Interviewer: A glutamate on one helix of the target, a Bacteroidota arsenate reductase (glutaredoxin), draws hydrogen bonds from our nanobody's CDR2 loop. Both chains are numbered sequentially, without an antibody scheme.

The target is: MVRIYHNPRCRKSRAGLDFLKTKNIDFEIIEYMKKSLPASEIRSILKKSGLKIEDLLRKQEDDYKNLIKGKQLTEDELIDMIVSFPNLLQRPIVISDTQAVIADPPENLNIIL

The starting binder is: QVQLVESGGGLVQAGGSLRLSCVVSGSVFNVNPMGWYRQAPGKQRELVAAILRSGTPLYVDSVKGRFTISKDNAKKTVYLQMNSLKPEDTADYFCNLIASEDYPLDVWGQGTQVTVSS

In silico complex, binder last:
Amino acid sequence: MVRIYHNPRCRKSRAGLDFLKTKNIDFEIIEYMKKSLPASEIRSILKKSGLKIEDLLRKQEDDYKNLIKGKQLTEDELIDMIVSFPNLLQRPIVISDTQAVIADPPENLNIIL
Amino acid sequence: QVQLVESGGGLVQAGGSLRLSCVVSGSVFNVNPMGWYRQAPGKQRELVAAILRSGTPLYVDSVKGRFTISKDNAKKTVYLQMNSLKPEDTADYFCNLIASEDYPLDVWGQGTQVTVSS
Repeated sequence: MVRIYHNPRCRKSRAGLDFLKTKNIDFEIIEYMKKSLPASEIRSILKKSGLKIEDLLRKQEDDYKNLIKGKQLTEDELIDMIVSFPNLLQRPIVISDTQAVIADPPENLNIIL
Repeated sequence: QVQLVESGGGLVQAGGSLRLSCVVSGSVFNVNPMGWYRQAPGKQRELVAAILRSGTPLYVDSVKGRFTISKDNAKKTVYLQMNSLKPEDTADYFCNLIASEDYPLDVWGQGTQVTVSS
């Protein structure tokens, strides 16, 4: 089951969702800003994408600049930061049973479809 | 079932110090990050400092070097030591159990007022 981690207030997240809608596949929309993602879900995204935890962080965010920038936090600490401060999460993220990508640009979805 | 009780606020001259305390009731101490937030009149509540489950402290730039967050596990208490206070630090200060996987709901205290006079 394909899932998209989506923030409807974000133009890039909407673009990724619109692109996914053109693919004639079933998918579930997860609005991660409404509920904290479990740490296990973030670890699943990392495993399936091959990305590093730093790749999942939105470095332009005030929470990143104020709390994370310039500190040596462990991977577990950074995952906990995303759980507690979900605006730190890169979006949109699309995950299938076997793969995950950051769907910005939306064409990154071609890698997993 | 989780309650947070802040204390230690008051009136202080600019340049002075205060120590805020937040006592946590219940068995969830150390399973979530804890934070101190503040809200000045007419402004939105903002994070001041956080302490991660690991014990790692985090600070916003405006208080870095002046404020220290710490915790005492035996007393189930989180502290905010505030030094070199400025009138701009005047606000209601709130303790927060920050939502996390182990306890997925934010819990807020009722707040304690800090007033810094010039």

What surrounds that glutamate?

Designer: Beside it, at target Glu77, the surface turns hydrophobic, with Leu67, Met81 and Phe85 meeting the binder's leucines. All structures and binding effects here are computed, not measured, and may be mistaken. Each round mutates the best binder so far, called the reference.

Interviewer: What about leucine 52 to lysine, threonine 56 to methionine and isoleucine 98 to lysine?

Designer: Leu52 rests on target Glu77 and Met81, Thr56 hydrogen-bonds to Glu77, and Ile98 grazes target Ser84 and Phe85. Predicted binding is far weaker, with no reliable pose. Lost packing, a missing hydroxyl or charges beside hydrophobic surface could each contribute.

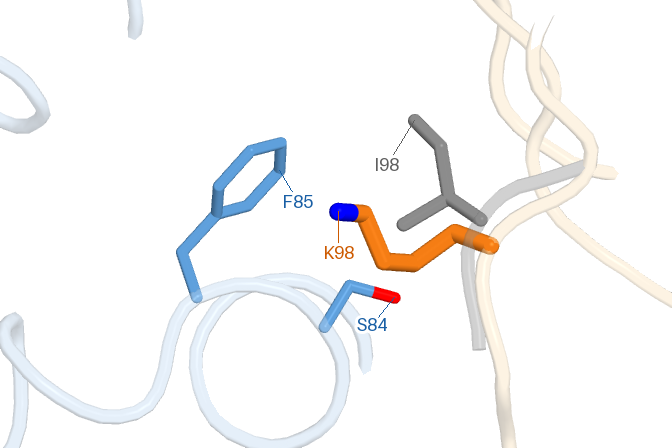
Isoleucine 98 to lysine on the reference pose near target Ser84 and Phe85, with the old side chain gray, the new orange and target residues blue. The close-ups each come from a single predicted structure, whose polar contacts are dashed; the description keeps to bonds found in a majority of the models.

Interviewer: And proline 33 to methionine, leucine 52 to valine and tyrosine 59 to asparagine?

Designer: Besides Leu52's packing, Pro33 brushes target Ser84, and Tyr59 skims target Asn66 and Leu67. The modelled interface deteriorates sharply, leaving placement uncertain. Valine may be too short to reach Met81, though no mutation is isolated.

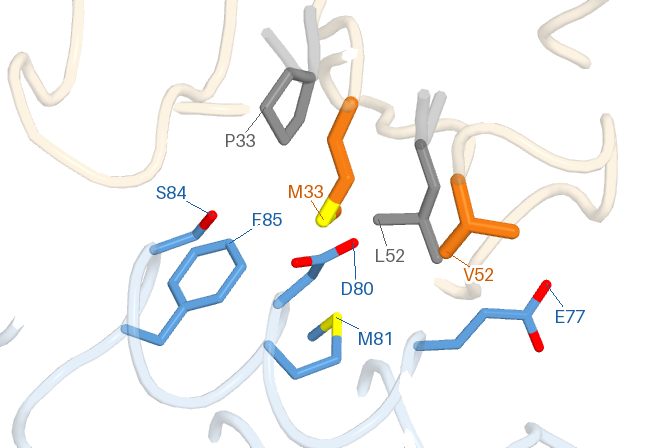
Proline 33 to methionine and leucine 52 to valine, with target Glu77, Met81 and Ser84.

Interviewer: Threonine 56 to tyrosine, alone?

Designer: Replacing this partner of target Glu77 is expected to hurt greatly. No dependable pose emerges. Tyrosine keeps a hydroxyl but probably holds it too far out for the same bond.

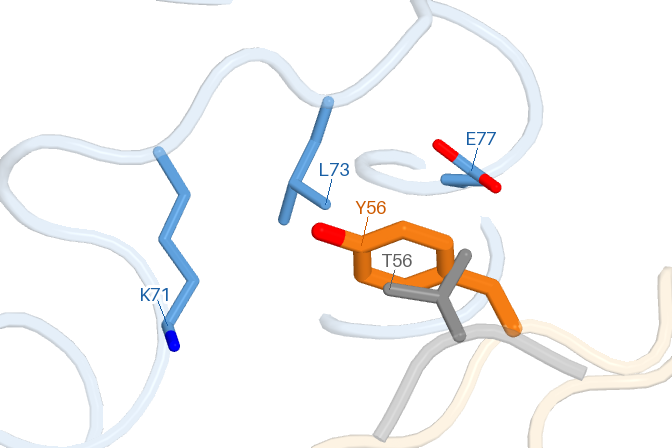
Threonine 56 to tyrosine, with target Lys71, Leu73 and Glu77.

Interviewer: Serine 54 to asparagine, isoleucine 98 to arginine and glutamate 101 to aspartate?

Designer: Ser54 hydrogen-bonds to target Glu77, and Ile98 sits lightly by Ser84 and Phe85. Glu101 lies against target Pro38 and Ala39, bonding to the latter's backbone. Predicted binding is much weaker, and the docking becomes unclear. Altered reach at 54 or 101 might break those bonds, or arginine may fit poorly.

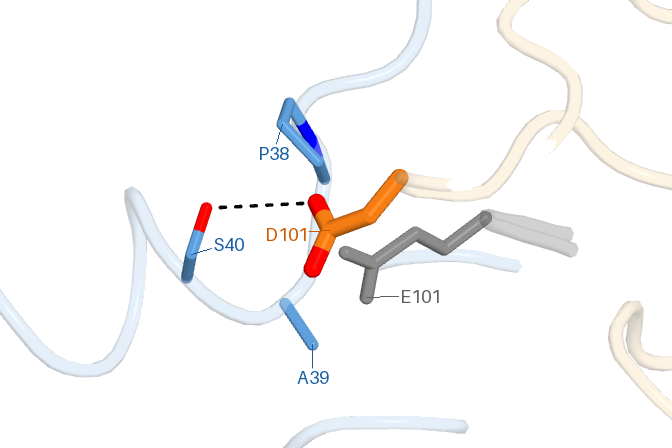
Glutamate 101 to aspartate, with target Pro38, Ala39 and Ser40.

Interviewer: What does leucine 58 to lysine do?

Designer: Leu58 nestles among target Leu67, Lys71 and Met81. The modelled interface deteriorates badly, with no trustworthy arrangement. Lysine would plausibly bury a charge in a greasy patch, next to another positive side chain.

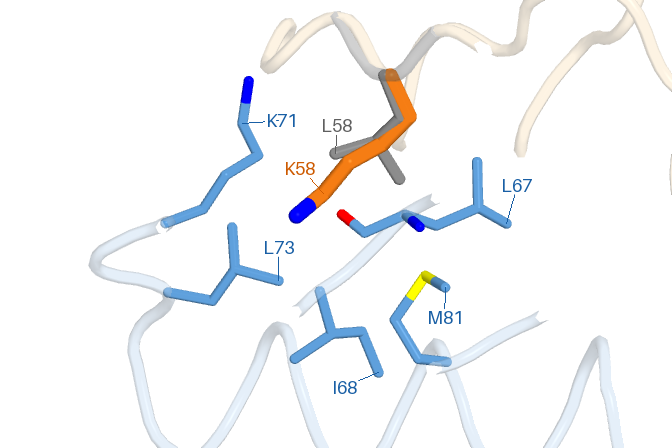
Leucine 58 to lysine on the reference pose, with target Leu67, Lys71 and Met81.

Interviewer: Tyrosine 103 to aspartate, in CDR3?

Designer: Tyr103 has no steady target contact, yet the mutation is expected to hurt severely. The binder finds no settled position, which the contacts don't explain.

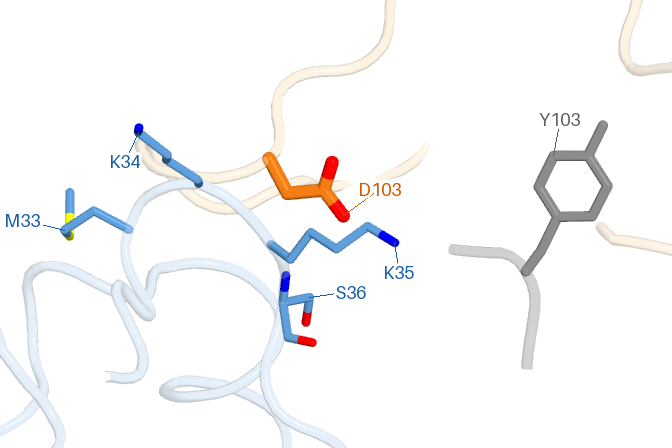
Tyrosine 103 to aspartate on the reference pose, with target Lys34, Lys35 and Ser36.

Interviewer: Proline 57 to tyrosine?

Designer: Pro57's backbone hydrogen-bonds to target Lys71. Predicted binding is far weaker, without a credible pose. A backbone bond needn't depend on the side chain, so perhaps the bulky ring disturbs CDR2.

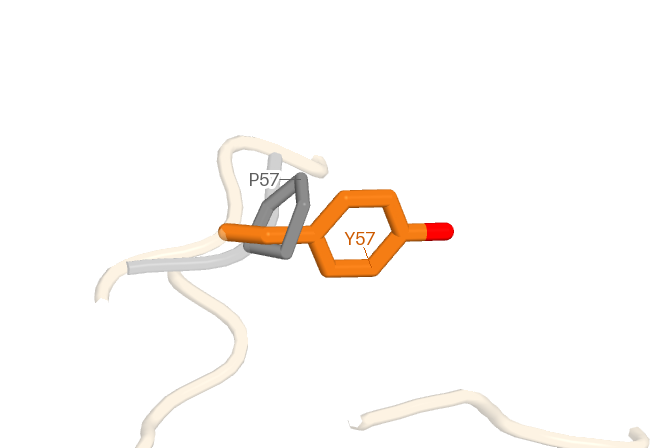
Proline 57 to tyrosine on the reference pose, with no target residue close enough to draw.

Interviewer: And serine 100 to glutamate?

Designer: Ser100 just reaches target Val83 and Ser84. The modelled interface deteriorates greatly, and the pose is unresolved. A longer, charged side chain may be hard to accommodate there.

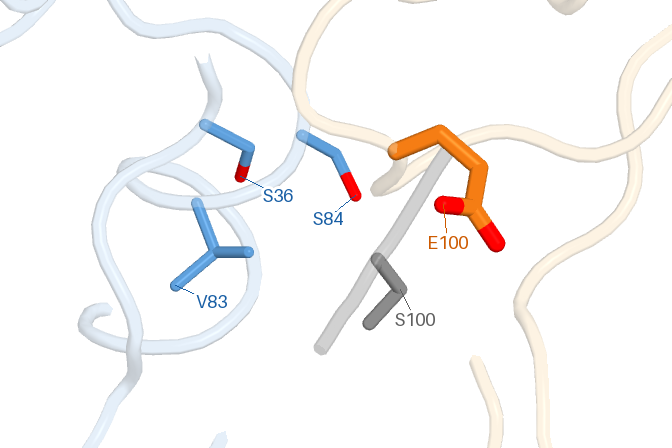
Serine 100 to glutamate on the reference pose, with target Ser36, Val83 and Ser84.

Interviewer: How does tyrosine 59 to glutamate fare?

Designer: Tyr59 makes only glancing contact with target Asn66 and Leu67. Predicted binding is stronger, making this the reference. Glu59 grazes target Asn66 and Lys71, while binder Pro57 loses its backbone bond. Attraction to Lys71 might contribute, although no salt bridge appears.

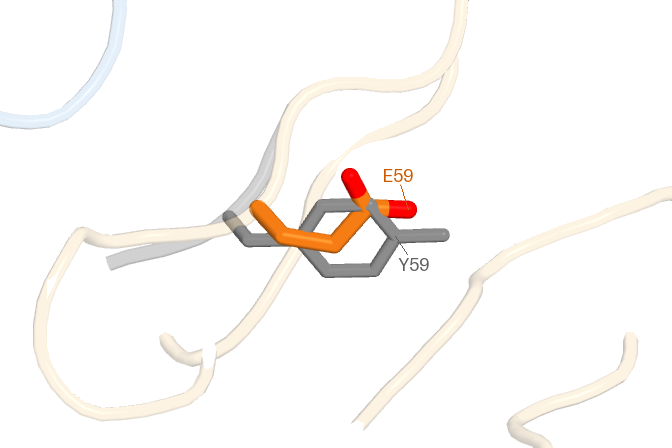
Tyrosine 59 to glutamate, with no target residue near enough to show.

Interviewer: Asparagine 32 to arginine, proline 33 to leucine and proline 104 to histidine?

Designer: Of these, only Pro33 touches the target, faintly, at Ser84. The modelled interface improves, and all three carry forward. Arg32 forms a salt bridge with target Asp80 and leans on Val83. Leu33 covers target Met81, Ser84 and Phe85, and His104 bonds to Ser84's backbone. These gains apparently outweigh the loss of binder Ala99's bond to Ser84 and some packing by binder Val60 and Glu101, but the credit cannot be divided.

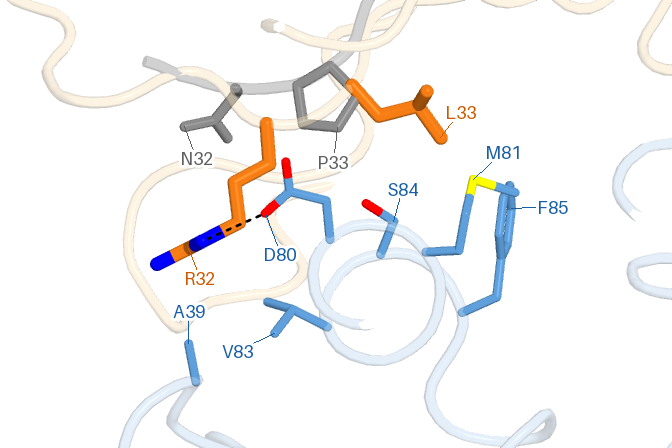
Asparagine 32 to arginine and proline 33 to leucine, with target Asp80, Met81, Val83 and Phe85.

Interviewer: Arginine 32 to asparagine, arginine 53 to serine and glutamate 59 to tyrosine?

Designer: Both arginines form salt bridges with target Asp80, and Glu59 brushes target Asn66. Together the mutations are expected to hurt greatly, and no convincing pose remains. Stripping both positive partners from Asp80 is one possible cause, and losing Glu59 another.

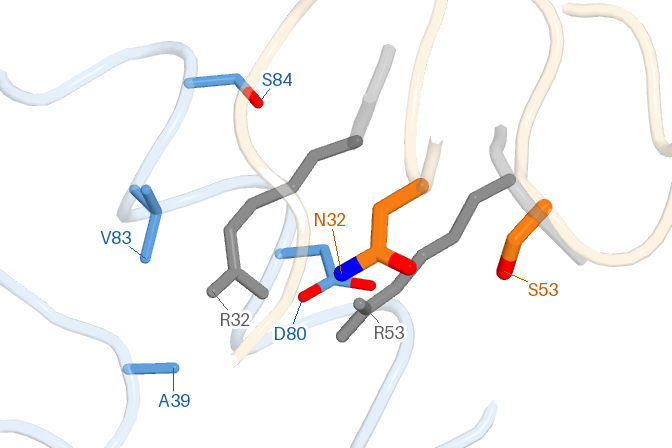
Arginine 32 to asparagine and arginine 53 to serine, with target Asp80, Val83 and Ser84.

Interviewer: Leucine 52 to isoleucine with tyrosine 103 to phenylalanine?

Designer: Leu52 lies on target Glu77 and Met81, and Tyr103 now rests on target Ser36. Predicted binding is weaker. Ile52 keeps only Glu77, Phe103 skims target Pro38, and binder Leu58 slips off target Leu67. Isoleucine's earlier branching may loosen the hydrophobic fit, though either mutation could be responsible.

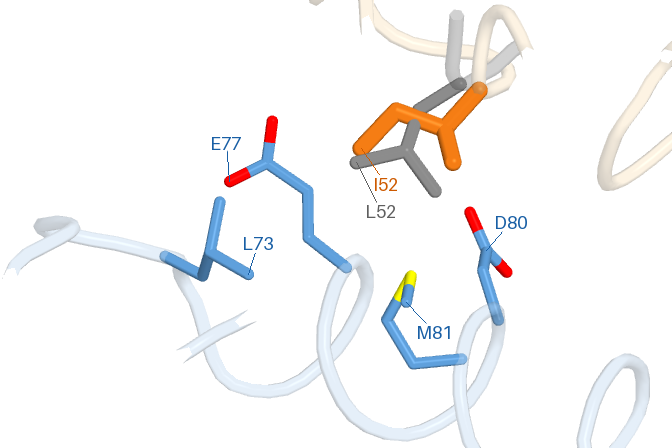
Leucine 52 to isoleucine, with target Leu73, Glu77 and Met81.

Interviewer: Aspartate 102 to phenylalanine?

Designer: Asp102 sits against target Pro38 and hydrogen-bonds to Ala39's backbone. The modelled interface deteriorates. Phe102 makes no lasting contact, binder Glu101 moves onto Pro38, and binder Lys64 approaches the like-charged target Lys71. The ring's inability to replace the hydrogen bond probably matters.

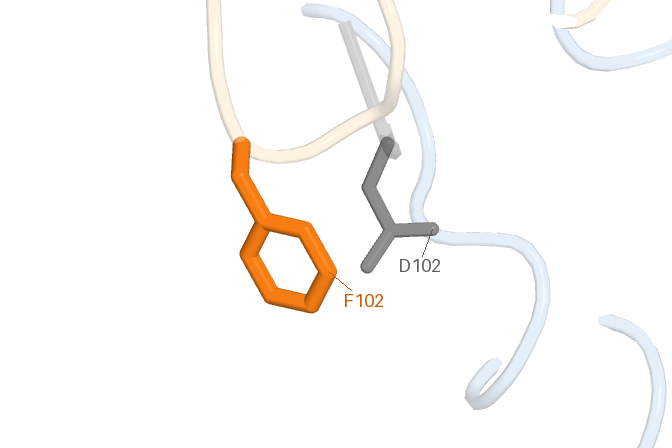
Aspartate 102 to phenylalanine, with the old binder laid onto the new pose and no target residue in range.

Interviewer: Leucine 33 to aspartate and threonine 56 to valine?

Designer: Leu33 covers target Met81, Ser84 and Phe85, while Thr56 bonds to target Glu77. Predicted binding is much weaker, with no reliable placement. Both swaps look mismatched: a charge faces hydrophobic surface, and a methyl replaces the bonding hydroxyl.

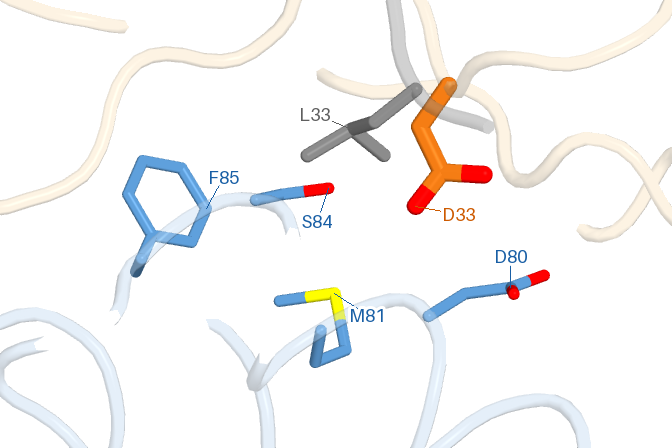
Leucine 33 to aspartate on the reference pose, with target Met81, Ser84 and Phe85.

Interviewer: Arginine 32 to asparagine with proline 57 to threonine?

Designer: Arg32 pairs with target Asp80 and touches Val83, whereas Pro57 has no steady contact. The combination is expected to help and becomes the reference. Asn32 hydrogen-bonds to Asp80 and still meets Val83, so a salt bridge from this position seems dispensable. Thr57 makes no steady contact either, and the source of the gain is unclear.

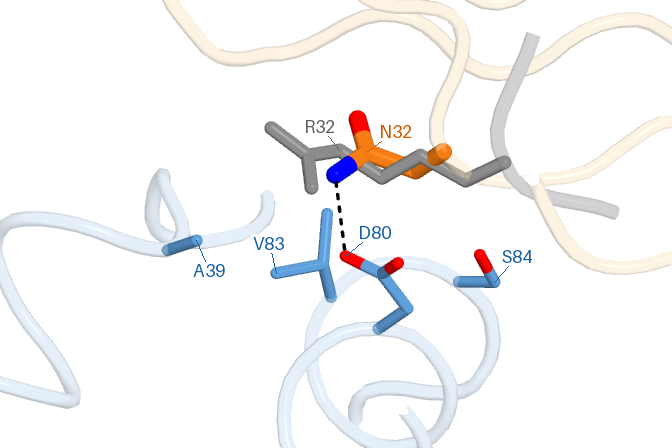
Arginine 32 to asparagine, with target Asp80, Val83 and Ser84.

Interviewer: Threonine 57 to proline and glutamate 59 to tyrosine?

Designer: Thr57 stays clear of the target, and Glu59 grazes its Asn66. The modelled interface deteriorates sharply. Pro57 gains nothing, and Tyr59 skims target Asn66 and Leu67. Such faint contacts don't explain the drop, though it fits the earlier preference for glutamate at 59.

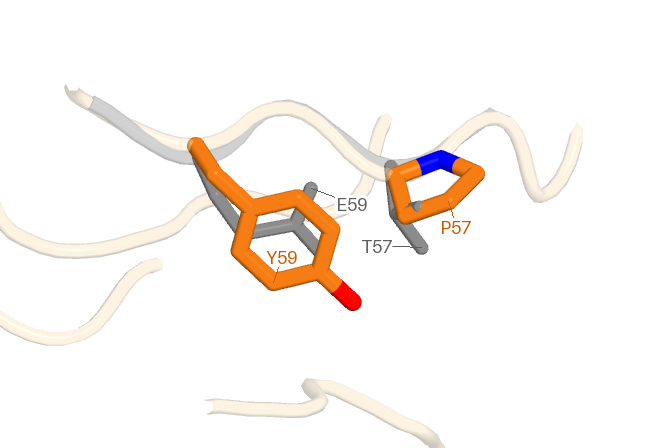
Threonine 57 to proline and glutamate 59 to tyrosine, with no target residue close enough to draw.

Interviewer: And tyrosine 103 to aspartate on this reference?

Designer: Here Tyr103 has no stable contact. Predicted binding is essentially unchanged, so the reference stays. Asp103 makes no steady contact either. The same mutation was very damaging in the starting design, so perhaps the interface now depends less on this part of CDR3.

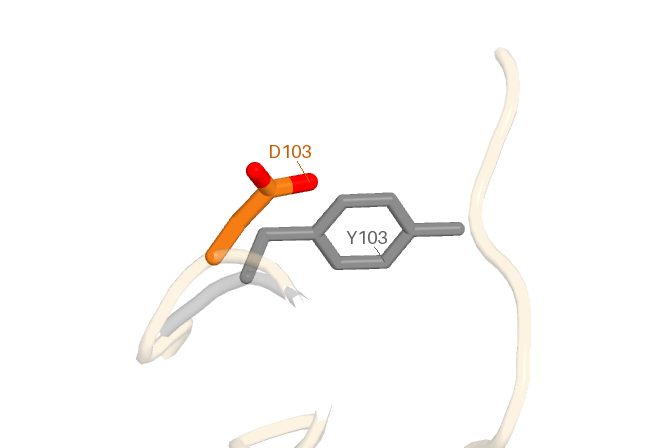
Tyrosine 103 to aspartate, with no target residue near enough to show.

Interviewer: Which design comes out best?

Designer: The one carrying proline 33 to leucine, proline 57 to threonine, tyrosine 59 to glutamate and proline 104 to histidine. Its interface is confidently modelled, and predicted binding is far stronger than at the start.

Its sequence is: QVQLVESGGGLVQAGGSLRLSCVVSGSVFNVNLMGWYRQAPGKQRELVAAILRSGTTLEVDSVKGRFTISKDNAKKTVYLQMNSLKPEDTADYFCNLIASEDYHLDVWGQGTQVTVSS

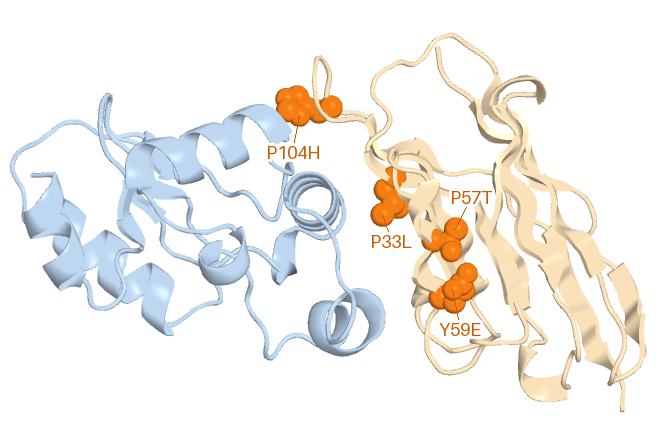
The final complex, with the target pale blue, the binder pale orange and side chains that differ from the start as orange spheres.

Interviewer: What does this target want from a binder?

Designer: The predictions favor leucines at binder positions 33, 47, 52 and 58, covering target Leu67, Met81 and Phe85. Target Glu77 suits the short hydroxyl side chains of binder Ser54 and Thr56, and target Asp80 takes a salt bridge from binder Arg53 and a hydrogen bond from Asn32. In CDR3, Ser100 bonds to target Ser36, Glu101 bonds to the backbone of target Ala39, and His104 now rests on target Lys35. Glutamate is preferred over tyrosine at binder position 59.

Several of these preferences rest on grouped mutations or modelled contacts alone. With that caution, the predictions favor keeping charges off the hydrophobic patch, avoiding bulky aromatics at binder positions 56, 57 and 102, and preserving the hydroxyls that face target Glu77.